# Nanobody design against a Maribacter GIY-YIG domain-containing protein

Target, the Maribacter GIY-YIG domain-containing protein (possibly a single domain of it): MNLTEELRHSIIERLQLTEKLAKKTNLELSDKEFLIERKELQQENSKKLESRIKSSFNNSEDGIVYTIELLDCNQYQEVKKHFENAKKEKKDGRKYSKVNTENIACKYLYVGSSKGKNLATRMRSHFGLGGKSVYSMHLFYSFPKDVDCKFKISLYKVDMPNQEKNPINLLELYEQELWNQCKPMFGKQSGLL

Starting nanobody, numbered sequentially along the chain: QVQLQESGGGLVQAGGSLKLSCTASGLVSSIANMGWFRQIARKKREFVASIASVAGATNYLDSVKGRFIISRDDAKNTLYLQMNSLKPEDTAVYYCAATRNLLGPMEVEAYKYWGQGTQVTVSS

All structures and binding effects here are predicted by computation, not measured in a laboratory.

## Round 1

Given Ser30Thr + Ile31Leu + Asn101Val + Leu102Ser, the model would expect greatly diminished binding. The variant cannot be placed reliably on the target. In the starting design's CDR3, Asn101 hydrogen-bonds to target Asn26 and the backbone of target Leu27, while Leu102 rests against target Leu27 and Tyr156. Serine offers little of that hydrophobic surface, a plausible cost, though the mutations cannot be separated.

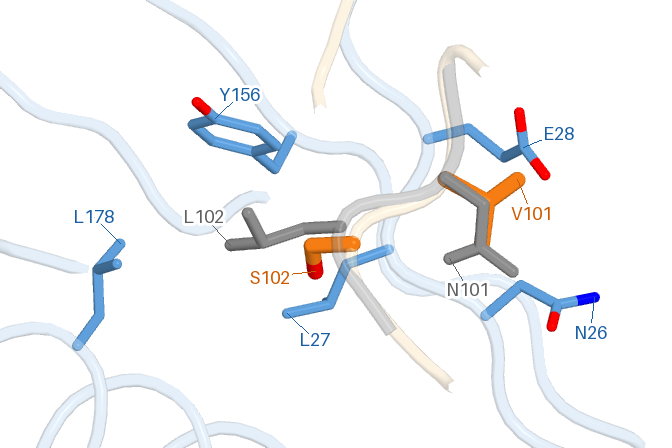
Leu102Ser and Asn101Val overlaid on the earlier pose near target Asn26, Leu27 and Tyr156, with old side chains gray, new ones orange and target residues blue. In every panel, a dashed line is a polar contact in that particular model; the description keeps to bonds found in a majority of the models.

## Round 2

The Arg100Lys + Asn101Gly variant looks, in prediction, like a much worse binder than the running best. No dependable pose emerges. Binder Arg100 had bonded to the backbone of target Leu29 through both main chain and side chain. Lysine keeps the charge but lacks arginine's hydrogen-bonding geometry, and glycine may loosen CDR3.

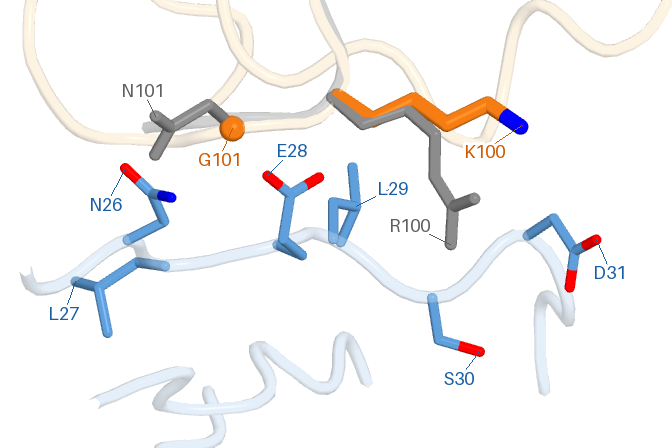
Arg100Lys and Asn101Gly on the earlier pose, beside target Asn26 to Asp31.

## Round 3

Predicted binding to the target after Ser53Lys + Arg100His: sharply reduced. The binding position becomes uncertain. Ser53, in CDR2, had only grazed target Tyr108 and Tyr156, where a long lysine may not fit. Histidine may also be too short to reproduce Arg100's side-chain bond to target Leu29.

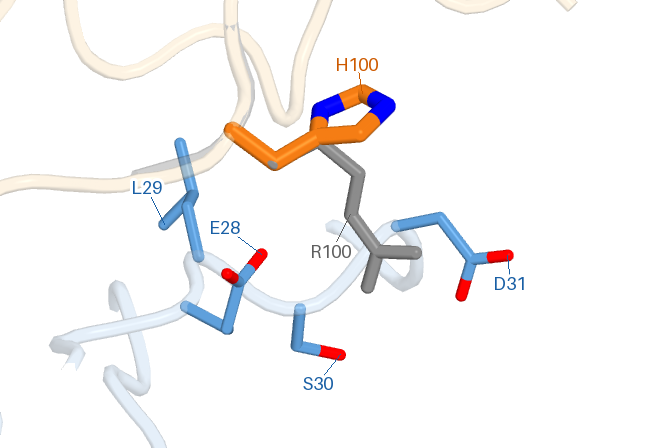
Arg100His on the earlier pose, near target Glu28 to Asp31.

## Round 4

Here Ser30Arg + Ala32Gln + Leu102Ile is predicted to lower binding greatly. The model finds no convincing arrangement. In CDR1, Ser30 had lain against target Asp31 and Ala32 against target Leu29, so larger polar replacements could crowd that surface. Isoleucine stays hydrophobic but branches nearer the backbone.

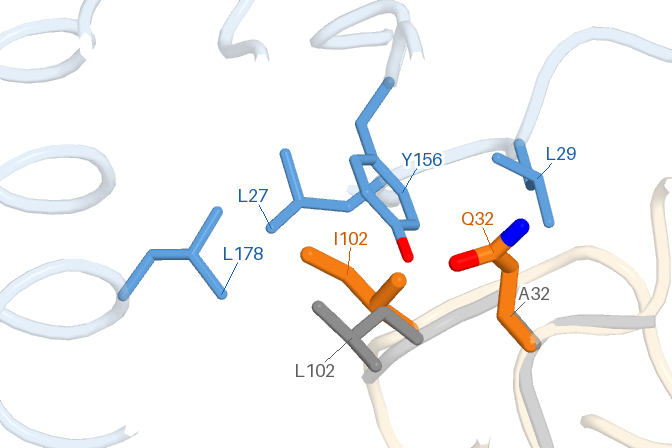
Leu102Ile and Ala32Gln on the earlier pose, with target Leu27, Leu29 and Tyr156.

## Round 5

Given Leu27Ala + Ser29Met + Leu103Trp, the model would expect far weaker binding. The complex is not reliably resolved. Binder Leu27 had only brushed target Asp31, and binder Ser29 had touched target Glu33. Leu103 had nestled against target Asn26, Leu27 and Tyr174, a space that tryptophan may overfill.

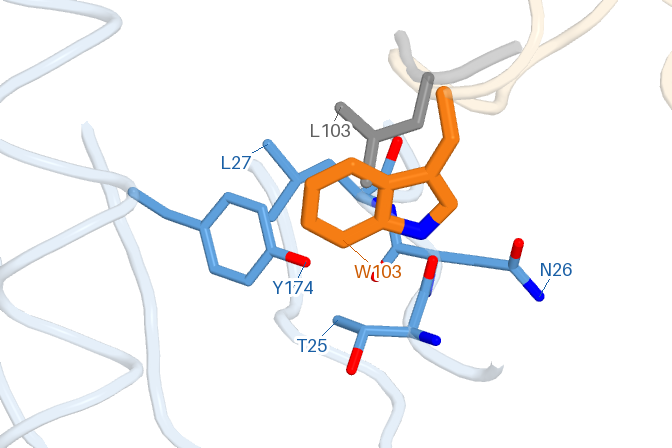
Leu103Trp on the earlier pose, among target Asn26, Leu27 and Tyr174.

## Round 6

The Ile31Lys + Ser53Gly variant is modelled as a much worse binder than the running best. It has no trustworthy pose. Binder Ile31 had barely reached target Leu29, and Ser53 was similarly marginal, so lost contacts explain little. The shape of the binder's loops may be disturbed.

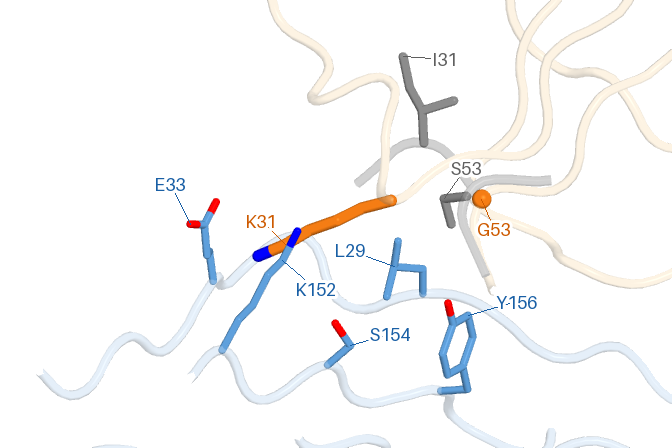
Ile31Lys and Ser53Gly on the earlier pose, near target Leu29, Lys152 and Tyr156.

## Round 7

Predicted binding after Ser29Lys + Ala57His + Arg100Val + Asn101Met: greatly reduced. The placement is again unreliable. Binder Ala57 had made only glancing contact with target Gln181. The CDR3 mutations remove the side chains that hydrogen-bonded to target Asn26, Leu27 and Leu29, though none can be blamed individually.

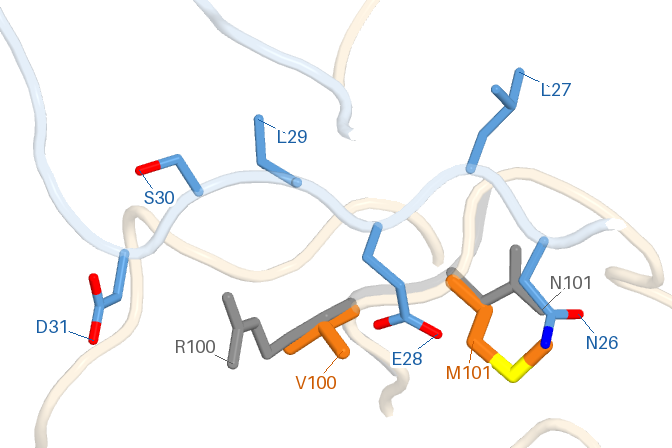
Asn101Met and Arg100Val on the earlier pose, along target Asn26 to Asp31.

## Round 8

Here Ala32Lys + Ser53Arg lowers computed binding steeply. No clear binding mode is found. Long cationic side chains replace small ones beside target Leu29 and Tyr156. Crowding, or repulsion from nearby target Lys152, could be responsible.

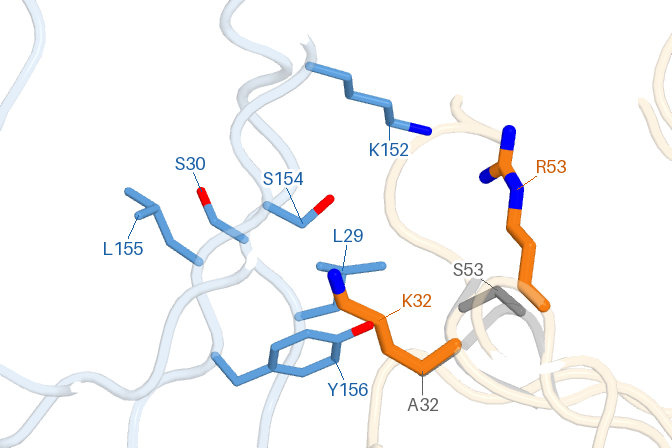
Ala32Lys and Ser53Arg on the earlier pose, near target Leu29, Lys152 and Tyr156.

## Round 9

Given Val28Thr + Ile31Phe + Ser53Asn + Ala57Arg, the model would expect improved binding. This becomes the running best. Binder Asn53 hydrogen-bonds to target Tyr156, which serine only grazed, and Arg57 reaches far enough to lie against target Gln181 on a helix. Both may help. Binder Thr28 makes no lasting contact, and Phe31 only brushes target Leu29. Target Asp31 now meets binder Arg100 in place of binder Ser30.

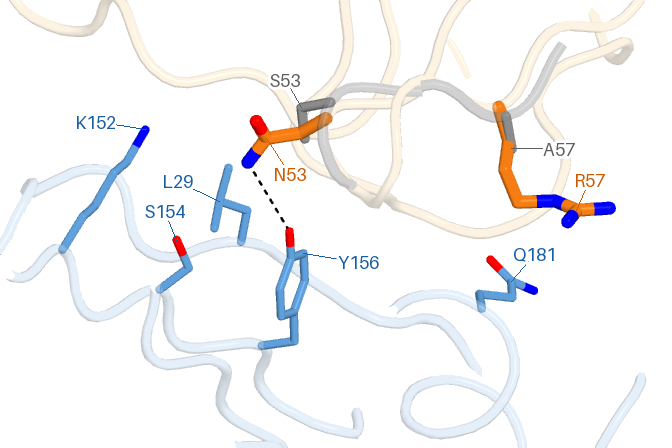
Ser53Asn and Ala57Arg with target Tyr156 and Gln181.

## Round 10

The Ala52Ser + Asn101Leu variant looks, in the model, like a better binder than the running best. Both mutations are carried forward. Leu101 gives up asparagine's hydrogen bonds and lies across target Asn26 and Glu28, while the backbones of binder Leu102 and Leu103 gain bonds to target Asn26. Leucine may shield the target strand while leaving Asn26 free to bond with the CDR3 main chain. Binder position 52 has no steady contact before or after, but an indirect effect remains possible.

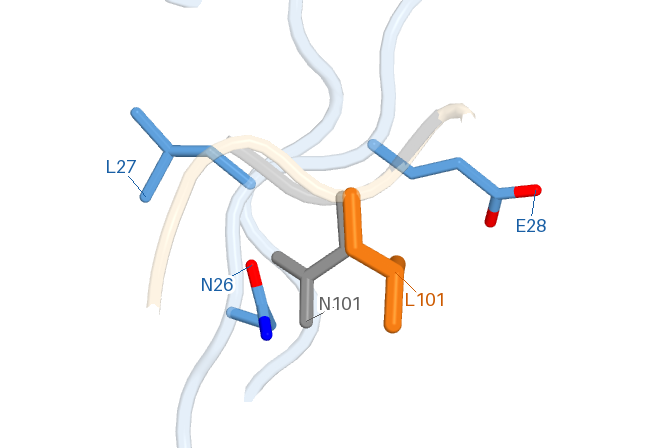
Asn101Leu against target Asn26, Leu27 and Glu28.

## Round 11

Predicted binding after Ser29Tyr + Ser30Leu + Leu102Tyr + Leu103Thr: much reduced. In the running best, binder Ser29 bonds to the backbone of target Asp31, and binder Ser30 to target Lys152. Both bonds go: Tyr29 leans on target Glu33 and Lys152, and Leu30 merely skims the surface.

Binder Tyr102 reaches target Leu178 and bonds to Gln181, and Thr103 bonds to target Asn26 and the Leu27 backbone. However, neither keeps its main-chain bond to Asn26, and position 103 loses its packing against target Leu27. The new contacts apparently do not repay these losses.

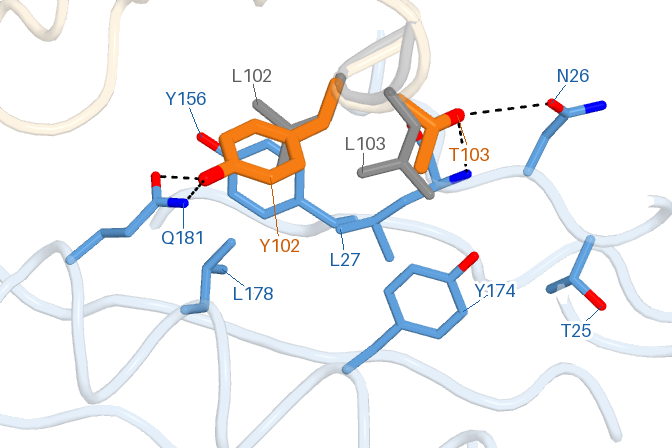
Leu102Tyr and Leu103Thr among target Asn26, Leu27, Tyr174, Leu178 and Gln181.

## Round 12

Here Asn53Ser + Leu101Asn + Leu102Ile + Val108Thr is predicted to lower binding. Binder Asn101 regains its original hydrogen bonds, but the main-chain bonds from positions 102 and 103 to target Asn26 disappear. This mirrors round 10 and supports leucine at 101 without isolating it. Binder Ile102 still contacts target Leu27 and Tyr156. Ser53 bonds to target Tyr156 but lacks the backbone bond to target Tyr108 that Asn53 makes in the running best. Binder position 108 stays off the interface.

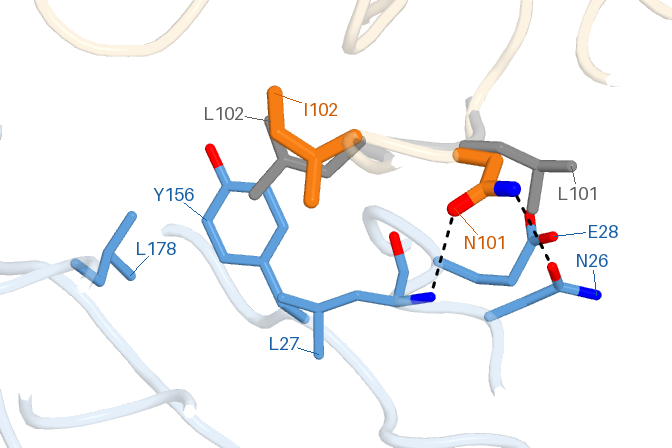
Leu102Ile and Leu101Asn beside target Asn26, Leu27, Glu28 and Tyr156.

## Round 13

Given Ser29Thr + Ser30Asn + Arg57Ser, the model would expect stronger binding. The variant becomes the running best. Binder Asn30 trades serine's bond to target Lys152 for one to the backbone of target Ser30, and sits against target Leu29 and Glu33. Binder Thr29 leaves target Asp31, which Thr28 now contacts, suggesting that CDR1 has reseated along this target loop. Ser57 no longer touches target Gln181, so that contact appears dispensable.

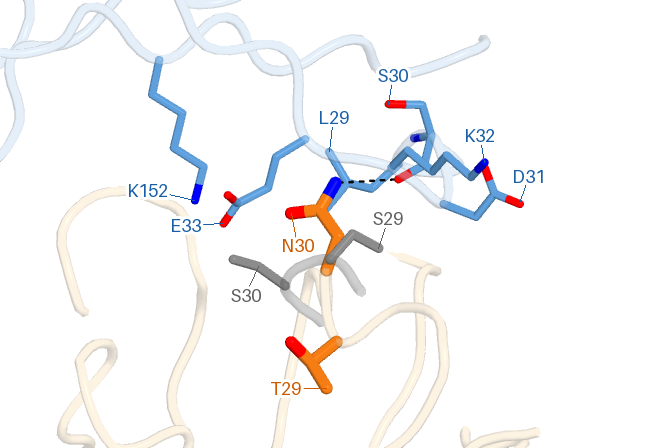
Ser30Asn and Ser29Thr along target Leu29 to Glu33, with Lys152.

## Round 14

The Thr28Ser + Asn30Asp + Val54Leu + Leu101Met variant is predicted to be a far worse binder than the running best. Binder Ser28, Leu54 and Met101 keep their predecessors' contacts with target Asp31, Leu178, and Asn26 and Glu28, respectively. Binder Asp30 forms a salt bridge to target Lys152 but abandons target Leu29, Ser30 and Glu33. A negative charge may be unwelcome beside this acidic loop, although subtler changes in fit elsewhere could also matter.

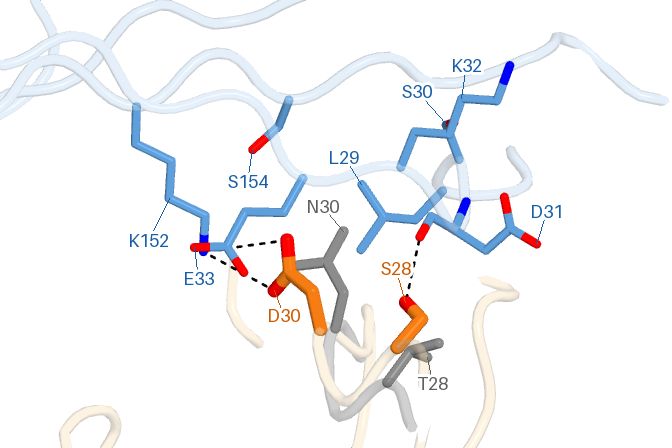
Asn30Asp and Thr28Ser near target Asp31, Glu33 and Lys152.

## Round 15

Predicted binding after Asn30Leu + Arg100Ile: severely reduced. The model cannot settle on a pose. Leucine cannot make binder Asn30's side-chain bond to target Ser30. Isoleucine lacks the reach and positive charge of Arg100, which had extended over target Leu29 to Asp31.

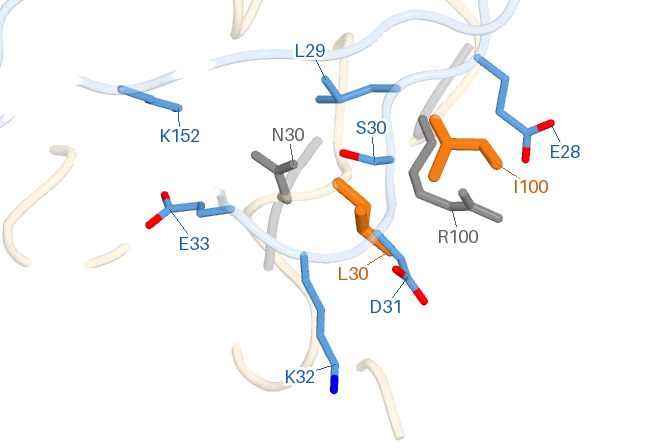
Asn30Leu and Arg100Ile on the earlier pose, beside target Leu29 to Glu33.

## Round 16

Here Phe31Arg + Leu102His + Leu103Phe lowers expected binding greatly. No credible pose remains. Rigid rings replace the leucines that fitted against target Leu27, Tyr156 and Tyr174, perhaps displacing CDR3 from the strand. Binder position 31 also takes a charge near hydrophobic target Leu29, as in round 6.

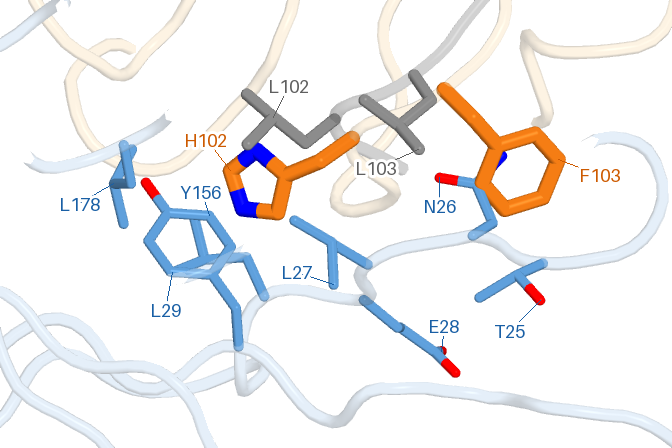
Leu103Phe and Leu102His on the earlier pose, near target Asn26, Leu27 and Tyr156.

## Round 17

Given Thr28Ile + Val54Ala + Arg100Ser + Leu102Val, the model would expect greatly diminished binding. Binder Ile28 loses target Asp31, and Ala54 loses target Leu178 while gaining a backbone bond to target Tyr108. Ser100 keeps the main-chain pairing and bonds to target Glu28, but no longer covers target Leu29 and Asp31. Val102 retains leucine's contacts.

Elsewhere, binder Ala55 meets target Gln181, but Asn53 loses its bond to target Tyr156 and Leu103 its packing against target Leu27. The smaller side chains probably leave a looser interface.

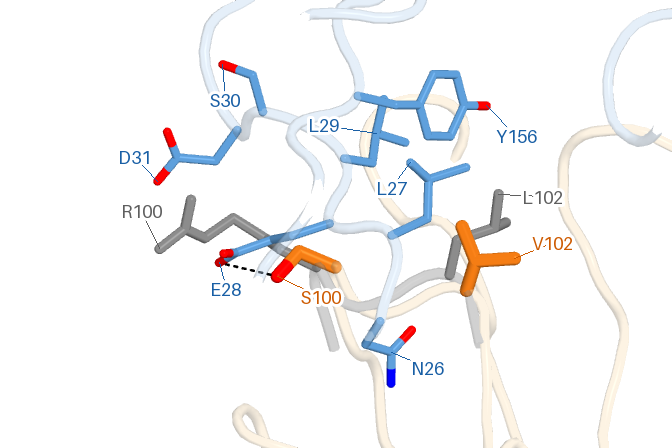
Arg100Ser and Leu102Val along target Asn26 to Asp31, with Tyr156.

## The overall best design

The best design comes from round 13 and is predicted to bind far better than the start, with a confidently modelled interface. It carries Val28Thr + Ser29Thr + Ser30Asn + Ile31Phe + Ala52Ser + Ser53Asn + Ala57Ser + Asn101Leu.

Final sequence: QVQLQESGGGLVQAGGSLKLSCTASGLTTNFANMGWFRQIARKKREFVASISNVAGSTNYLDSVKGRFIISRDDAKNTLYLQMNSLKPEDTAVYYCAATRLLLGPMEVEAYKYWGQGTQVTVSS

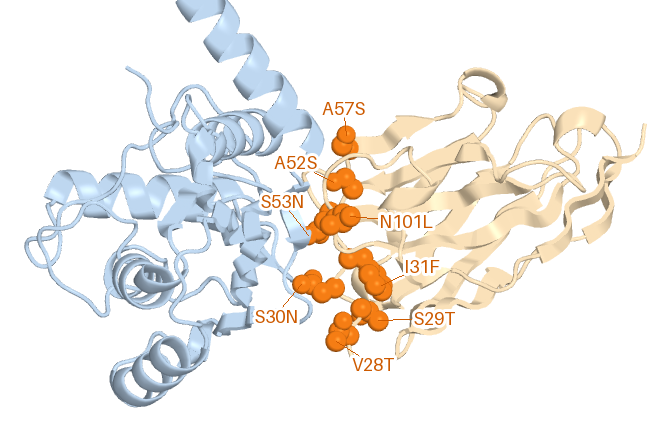
The final complex, with the target pale blue, the binder pale orange and side chains that differ from the start as orange spheres.

## What the target wants

The predictions favor a CDR3 whose main chain pairs with the target strand from Asn26 to Leu29. Binder Arg100 covers target Leu29 and Asp31, Leu101 lies over Asn26 and Glu28, and Leu102 and Leu103 supply hydrophobic packing against Leu27, Tyr156 and Tyr174. Every variant replacing binder position 100, 102 or 103 is predicted to bind less well, though always alongside other mutations.

Around this core, the predictions favor compact, neutral residues. In CDR1, Thr28 and Asn30 hydrogen-bond to the target's acidic loop, and Ala32 fits against target Leu29. In CDR2, Asn53 bonds to target Tyr156, Val54 rests on target Leu178, and the backbones of Asn53 and Ala55 engage target Tyr108.

The predictions argue against rings at binder positions 102 and 103, long positive side chains at 31, 32 and 53, and charged or purely hydrophobic residues at 30. An added salt bridge or side-chain hydrogen bond appears to be a poor trade when it costs backbone bonding or close packing.